Substitutions in a minibinder against ketol-acid reductoisomerase

The target was the N-terminal Rossmann domain of ketol-acid reductoisomerase (KARI) from Mycobacterium tuberculosis.

Target sequence: LEMFYDDDADLSIIQGRKVGVIGYGSQGHAHSLSLRDSGVQVRVGLKQGSRSRPKVEEQGLDVDTPAEVAKWADVVMVLAPDTAQAEIFAGDIEPNLKPGDALFFGHGLNVHFGLIKPPADVAVAMVAPKGPGHLVRRQFVDGKGVPCLVAVEQDPRGDGLALALSYAKAIGGTRAGVIKT

Starting binder sequence: NRGLTHRERFRLMQRLFREVMRELRENGQDYDYEDYDYFVEDEYTDEEIEEEIEFYRIFLKRLRR

Co-folded model of the target and the binder:
Amino acid sequence: LEMFYDDDADLSIIQGRKVGVIGYGSQGHAHSLSLRDSGVQVRVGLKQGSRSRPKVEEQGLDVDTPAEVAKWADVVMVLAPDTAQAEIFAGDIEPNLKPGDALFFGHGLNVHFGLIKPPADVAVAMVAPKGPGHLVRRQFVDGKGVPCLVAVEQDPRGDGLALALSYAKAIGGTRAGVIKT
Amino acid sequence: NRGLTHRERFRLMQRLFREVMRELRENGQDYDYEDYDYFVEDEYTDEEIEEEIEFYRIFLKRLRR
Repeated sequence: LEMFYDDDADLSIIQGRKVGVIGYGSQGHAHSLSLRDSGVQVRVGLKQGSRSRPKVEEQGLDVDTPAEVAKWADVVMVLAPDTAQAEIFAGDIEPNLKPGDALFFGHGLNVHFGLIKPPADVAVAMVAPKGPGHLVRRQFVDGKGVPCLVAVEQDPRGDGLALALSYAKAIGGTRAGVIKT
Repeated sequence: NRGLTHRERFRLMQRLFREVMRELRENGQDYDYEDYDYFVEDEYTDEEIEEEIEFYRIFLKRLRR
């Protein structure tokens, strides 16, 4: 079966990418901080006036609008609330996706896939830590991890799994175990 | 899980998570979870809870063979 650990993932893959994290809730905060600690270029996408912007800035993370972050990023991880994702995708992310970009989701890939139709030339995958975001972050800081689920839905370059596992490693998931479905 | 209330699903998810963390201790992941609950019920939809439950059952089956 398909269980992956640290030795199965190459951190340098995600380290060579610019990662935009859209949203800064429990999971968004955990991903953003752990990615940065892993040497990944990270920017957080939040609408202008978001009450979460001061929280991002207090951590020394870069923040911009979702559209500007999508324009900058090679990998866009969508961690905004489910009810907002389709609108943010259509208005801010989709117009700025480039061939070879990757679009990542943190949960509910099959639910969001029905409402979001990504361009055929971008990778689409889910990387989902299976625990609360603050535990994901705390475990990472302690040198441990929380198990993750990965799923690759669209893979035009054939490297989508390697990219998803590299991302999972950067947030500590491969320390505990990653299941591919 | 059909026929369970939201709270009952949430509690099942928590119990399975504790089982996962207990099993990970034997694989070198030192997690000492005693009385703290990191899950916040209002932050989870029923769909999210069901997804977590399914994952934890699969993960436990893999660890236990």

All structures and binding effects described here were computed, and none was measured.

Round 1 paired the binder substitutions N27R and Q29L. N27, in helix 1, had no stable target contact, while the loop residue Q29 grazed target K144, R175 and A176. Computed binding went down, and the starting design remained the running best. R27 found no partner, and L29 only brushed target R175 and A176. Contacts shifted elsewhere without clearly explaining the decline.

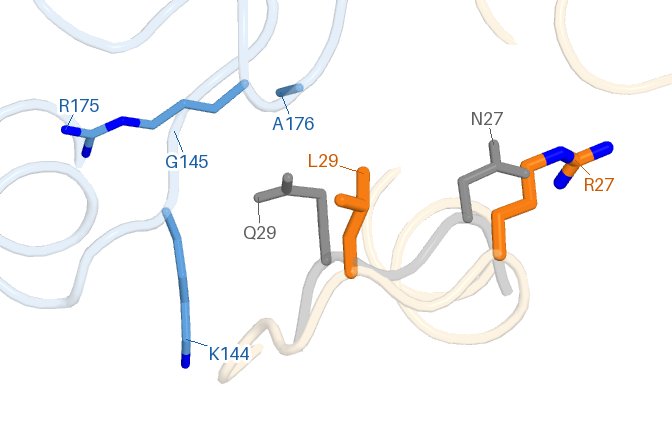
Q29L and N27R with target K144, G145, R175 and A176, showing old side chains in gray, new ones in orange and target residues in blue. Dashes in these pictures mark polar contacts in a single prediction; the discussion ignores those that don't recur across predictions.

Round 2 tried I58L in helix 2, where the isoleucine lightly touched target I179. The substitution was predicted to be neutral and was not kept. Leucine rested more fully against I179, but exchanging such similar hydrophobic side chains apparently made little difference.

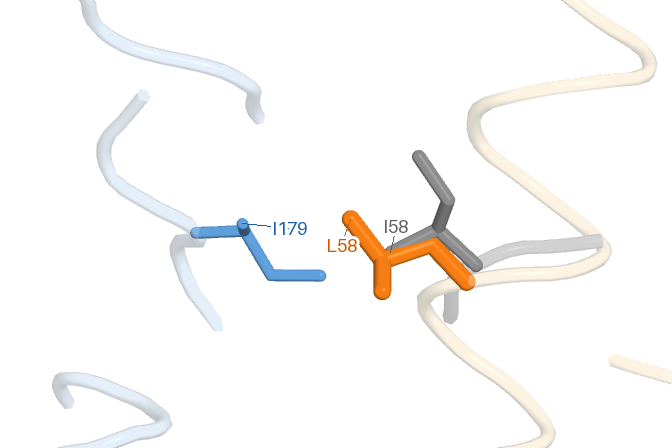
I58L beside target I179.

Round 3 made Y44N, replacing a loop tyrosine that skimmed target G131 and P132. The variant underperformed the running best in silico. N44 made no lasting target contact, and binder Y38 lost its hydrogen bond to target R138. The large ring may have helped position the loop.

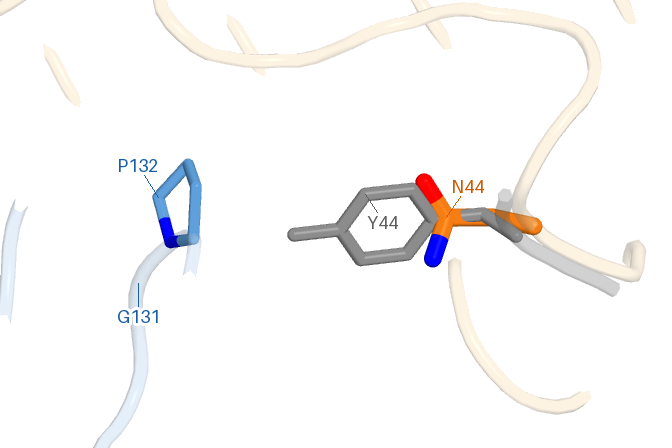
Y44N with target G131 and P132.

Round 4 tested Y31T at a loop position in marginal contact with target Q139 and K144. Computed binding was about level, so the running best stood. T31 settled against target K144, and binder F17 and M21 gained contacts, with target G131 and P132 and with Q139 respectively. A ring at position 31 seemed dispensable, and added contacts did not guarantee a gain.

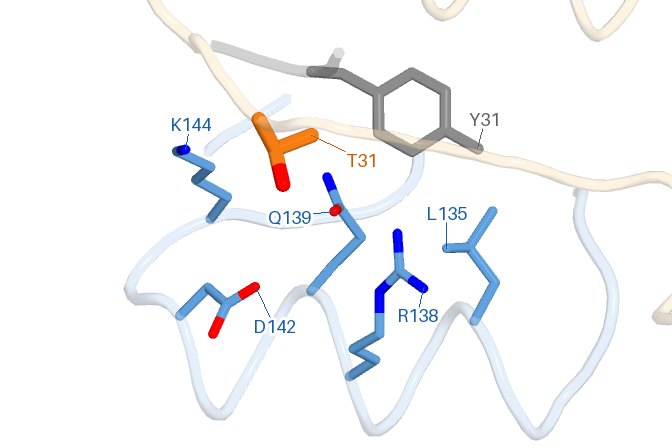
Y31T with target L135, R138, Q139, D142 and K144.

Round 5 combined F39D, E47I, F55Q and R62I. The loop residue F39 lay on target G131 and P132. In helix 2, E47 grazed target V111, F55 sat among target K130, P147, C148, L149 and I179, and R62 leaned on target L1 and M3. The predicted effect was strongly negative, and the binder could no longer be placed reliably. Making two interface phenylalanines polar probably removed important hydrophobic contact, although no single substitution could be blamed.

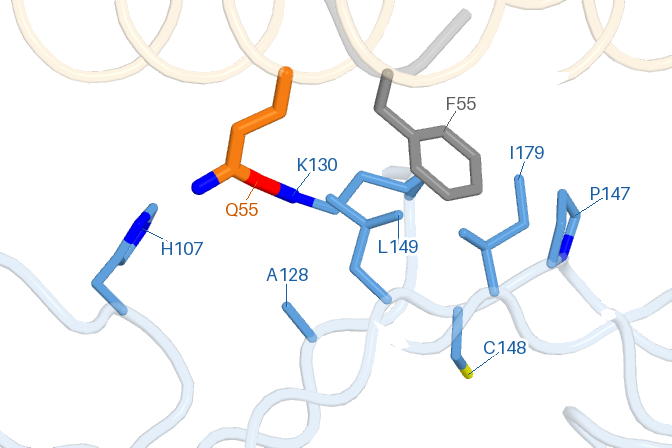
F55Q with target H107, A128, K130, P147, C148, L149 and I179.

Round 6 introduced N27R and D32S at two positions without stable target contacts. The pair was predicted to be neutral and was set aside. R27 remained unengaged, and S32 just reached target R138. That arginine gained a salt bridge with binder D35 and lost its hydrogen bond with binder Y38, changes that may have offset each other.

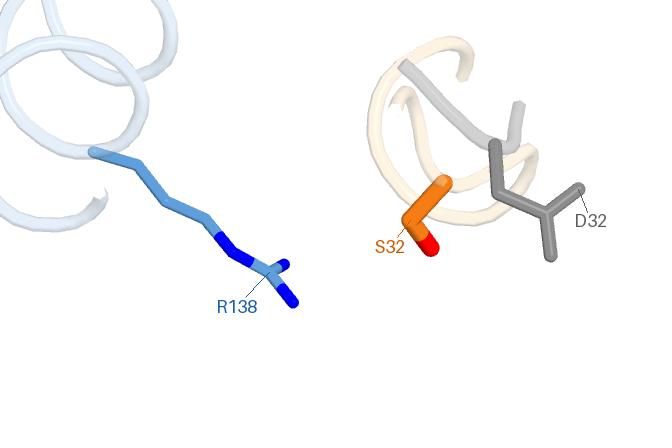
D32S beside target R138.

Round 7 brought together R25N, Q29L, D32K and R57Q. Of the old residues, only Q29 reached the target, lightly, at K144, R175 and A176. The set probably underperformed in silico and was dropped. L29 lay against target A176, K32 brushed target K144, and N25 and Q57 had no regular partners. Placing a lysine near another lysine may have been unfavorable, but that effect was not isolated.

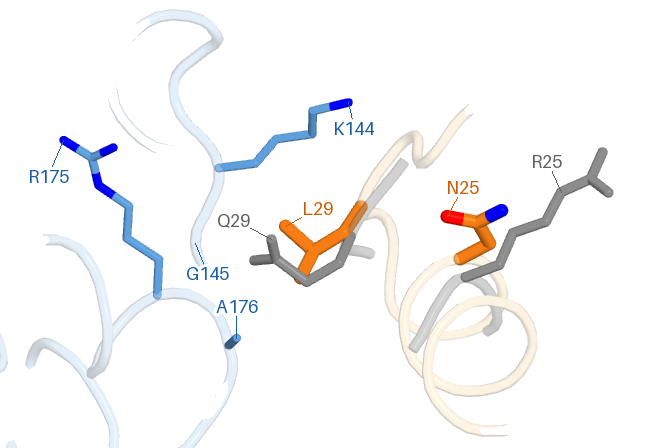
Q29L and R25N with target K144, G145, R175 and A176.

Round 8 made F55E alone, replacing the ring held among target K130, P147, C148, L149 and I179. Computed binding fell sharply, and no dependable bound arrangement emerged. Burying a carboxylate in this largely nonpolar patch would cost its hydration, which the nearby lysine presumably could not repay. The result also made the loss of F55 a plausible contributor in round 5.

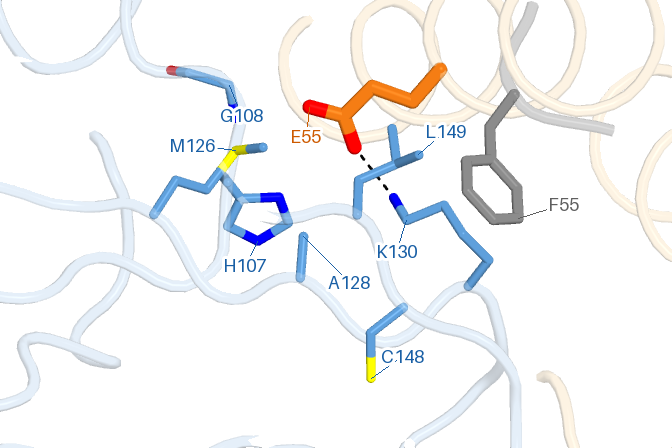
F55E with target H107, G108, M126, A128, K130, C148 and L149.

Round 9 paired Q29L with E52L. Q29 grazed target K144, R175 and A176, while E52, in helix 2, lay along target K130 and formed a salt bridge with it. The pair was expected to enhance affinity and became the running best. L52 kept contact with K130 without the salt bridge, and L29 only brushed target R175 and A176. Binder Y31 gained a hydrogen bond to the backbone of target G145, but that bond had also appeared in rejected variants. Exposed salt bridges often contribute little, and leucine may have suited the hydrocarbon stem of the lysine. Earlier sets containing Q29L had not helped, which hinted at E52L, though neither was tested alone.

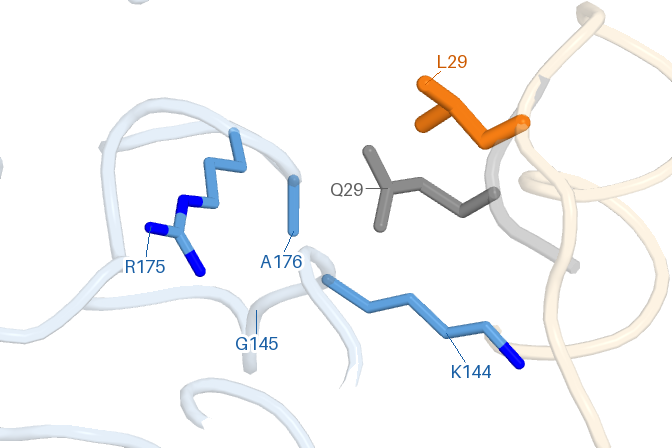
Q29L with target K144, G145, R175 and A176.

Round 10 added D32Y and F59S to this new background. D32 had no stable target contact, whereas F59, in helix 2, nestled among target M3, P147, G177 and I179. The combination was predicted to be highly deleterious. The binder docked differently, with Y32 on target P147 and S59 on target F113. The small, polar serine may have failed to anchor the helix, or the tyrosine may have encouraged the move.

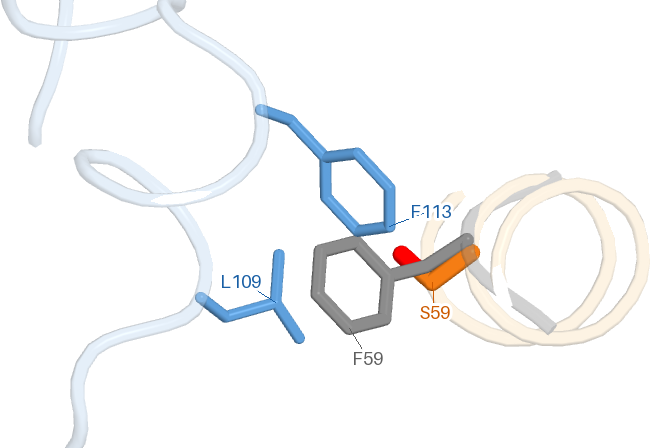
F59S with target L109 and F113, with the old binder overlaid on the new pose.

Round 11 tried F59L alone, altering the same contact with target M3, P147, G177 and I179. It underperformed the running best in silico by a wide margin. The binder again moved, and L59 met target F113. Hydrophobicity alone appeared insufficient here, and the original site probably needed the size and flat shape of the ring.

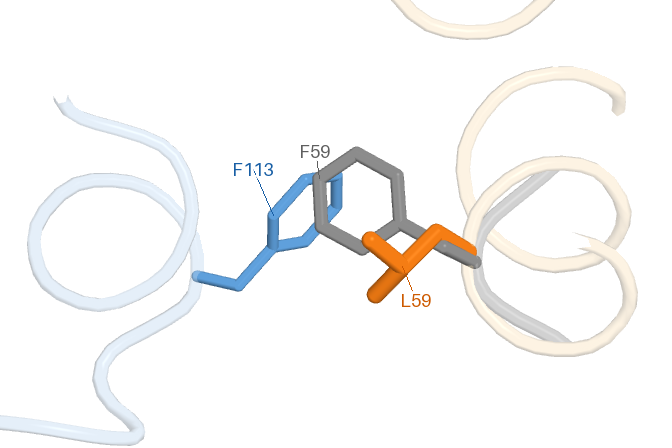
F59L with target F113, with the old binder superimposed on the new pose.

Round 12 combined T5S, N27R, I58L and R62I. T5 and N27 had no lasting target contacts. In the running best, I58 touched target L1, while R62 hydrogen-bonded to the L1 backbone and lay against target E2 and M3. Computed binding went up, and all four substitutions were carried forward. S5 and R27 stayed unengaged, but L58 contacted target L1 and I179, I62 contacted target M3 and I179, and binder L63 reached M3 too. Polar contacts in the loop also rearranged, with binder D30 gaining a hydrogen bond to target Q139 and a salt bridge with target K144. A broader nonpolar surface around binder F59 was a plausible explanation, but the credit belonged to the set, especially as I58L alone had been neutral earlier.

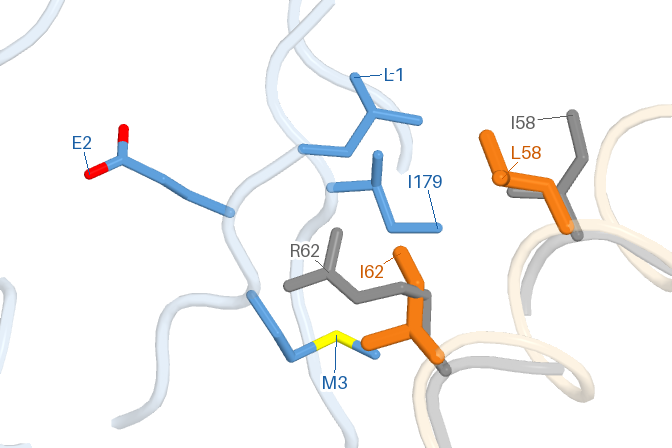
R62I and I58L with target L1, E2, M3 and I179.

Round 13 made E50D, shortening a helix 2 side chain that had no stable target contact. The predicted effect was slightly positive, and the variant became the running best. D50 did not engage the target either. Elsewhere, binder L29 met target Y5, and the backbone of binder Y31 hydrogen-bonded to target K144. No direct contact at position 50 explained the small gain.

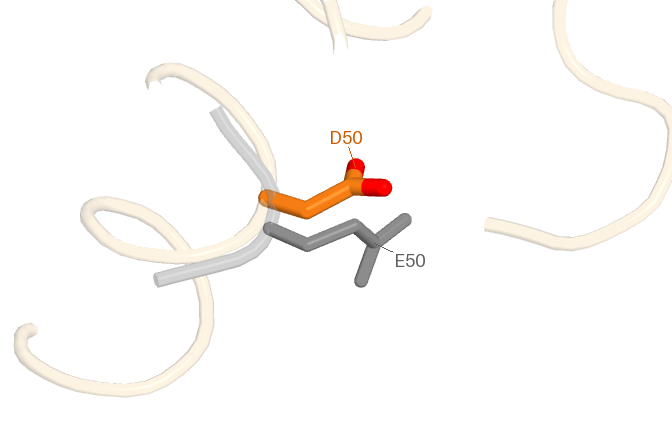
E50D, with no target residue near enough to draw.

Round 14 tested F59M at the ring contacting target M3, P147, G177 and I179. The substitution was expected to reduce affinity and was rejected. M59 retained target M3 and P147 but lost G177 and I179, and binder E51 lost a hydrogen bond to target H107. Flexible methionine seemed to fill only part of the space that phenylalanine occupied.

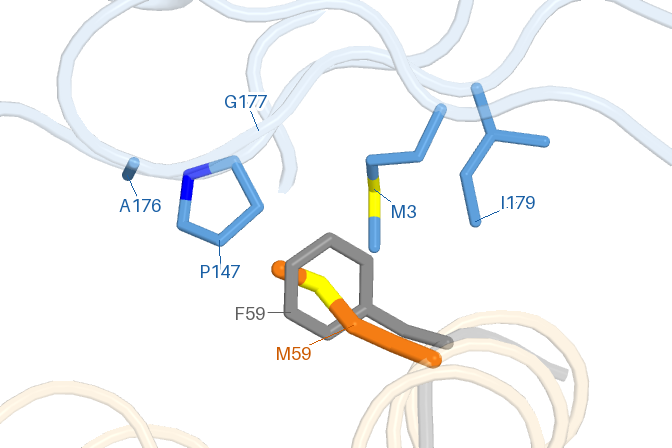
F59M with target M3, P147, A176, G177 and I179.

The best design overall came from round 13 and carried T5S, N27R, Q29L, E50D, E52L, I58L and R62I. It far outperformed the starting design in silico, and its interface was predicted with confidence.

Final binder sequence: NRGLSHRERFRLMQRLFREVMRELRERGLDYDYEDYDYFVEDEYTDEEIDELIEFYRLFLKILRR

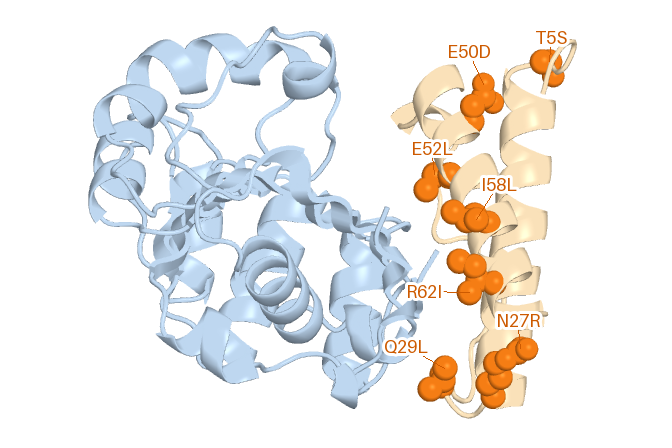
The whole final complex, with the target in pale blue, the binder in pale orange and side chains that differ from the start as orange spheres.

The predictions favored a binder with a hydrophobic face on helix 2, centered on two phenylalanines: F55 against target K130, P147, C148, L149 and I179, and F59 against target M3, P147, G177 and I179. Around them, the preferred sets placed leucine at binder position 52 along target K130, and aliphatic side chains at 58 and 62 over target L1, M3 and I179. Binder Y56 and E51 supplied hydrogen bonds to the target K130 backbone and H107. Further modelled support came from binder F17 and Y38 on target L135, binder L24 on target P147 and A176, and binder F39 on target G131 and P132, although none of these supporting residues was tested alone.

The predictions argued against an acidic side chain at binder position 55, against replacing the ring at 59 even with leucine or methionine, and against trading Y44 for asparagine. Overall, they favored keeping the aromatic anchors and extending the nonpolar contact around them, even at the cost of a salt bridge.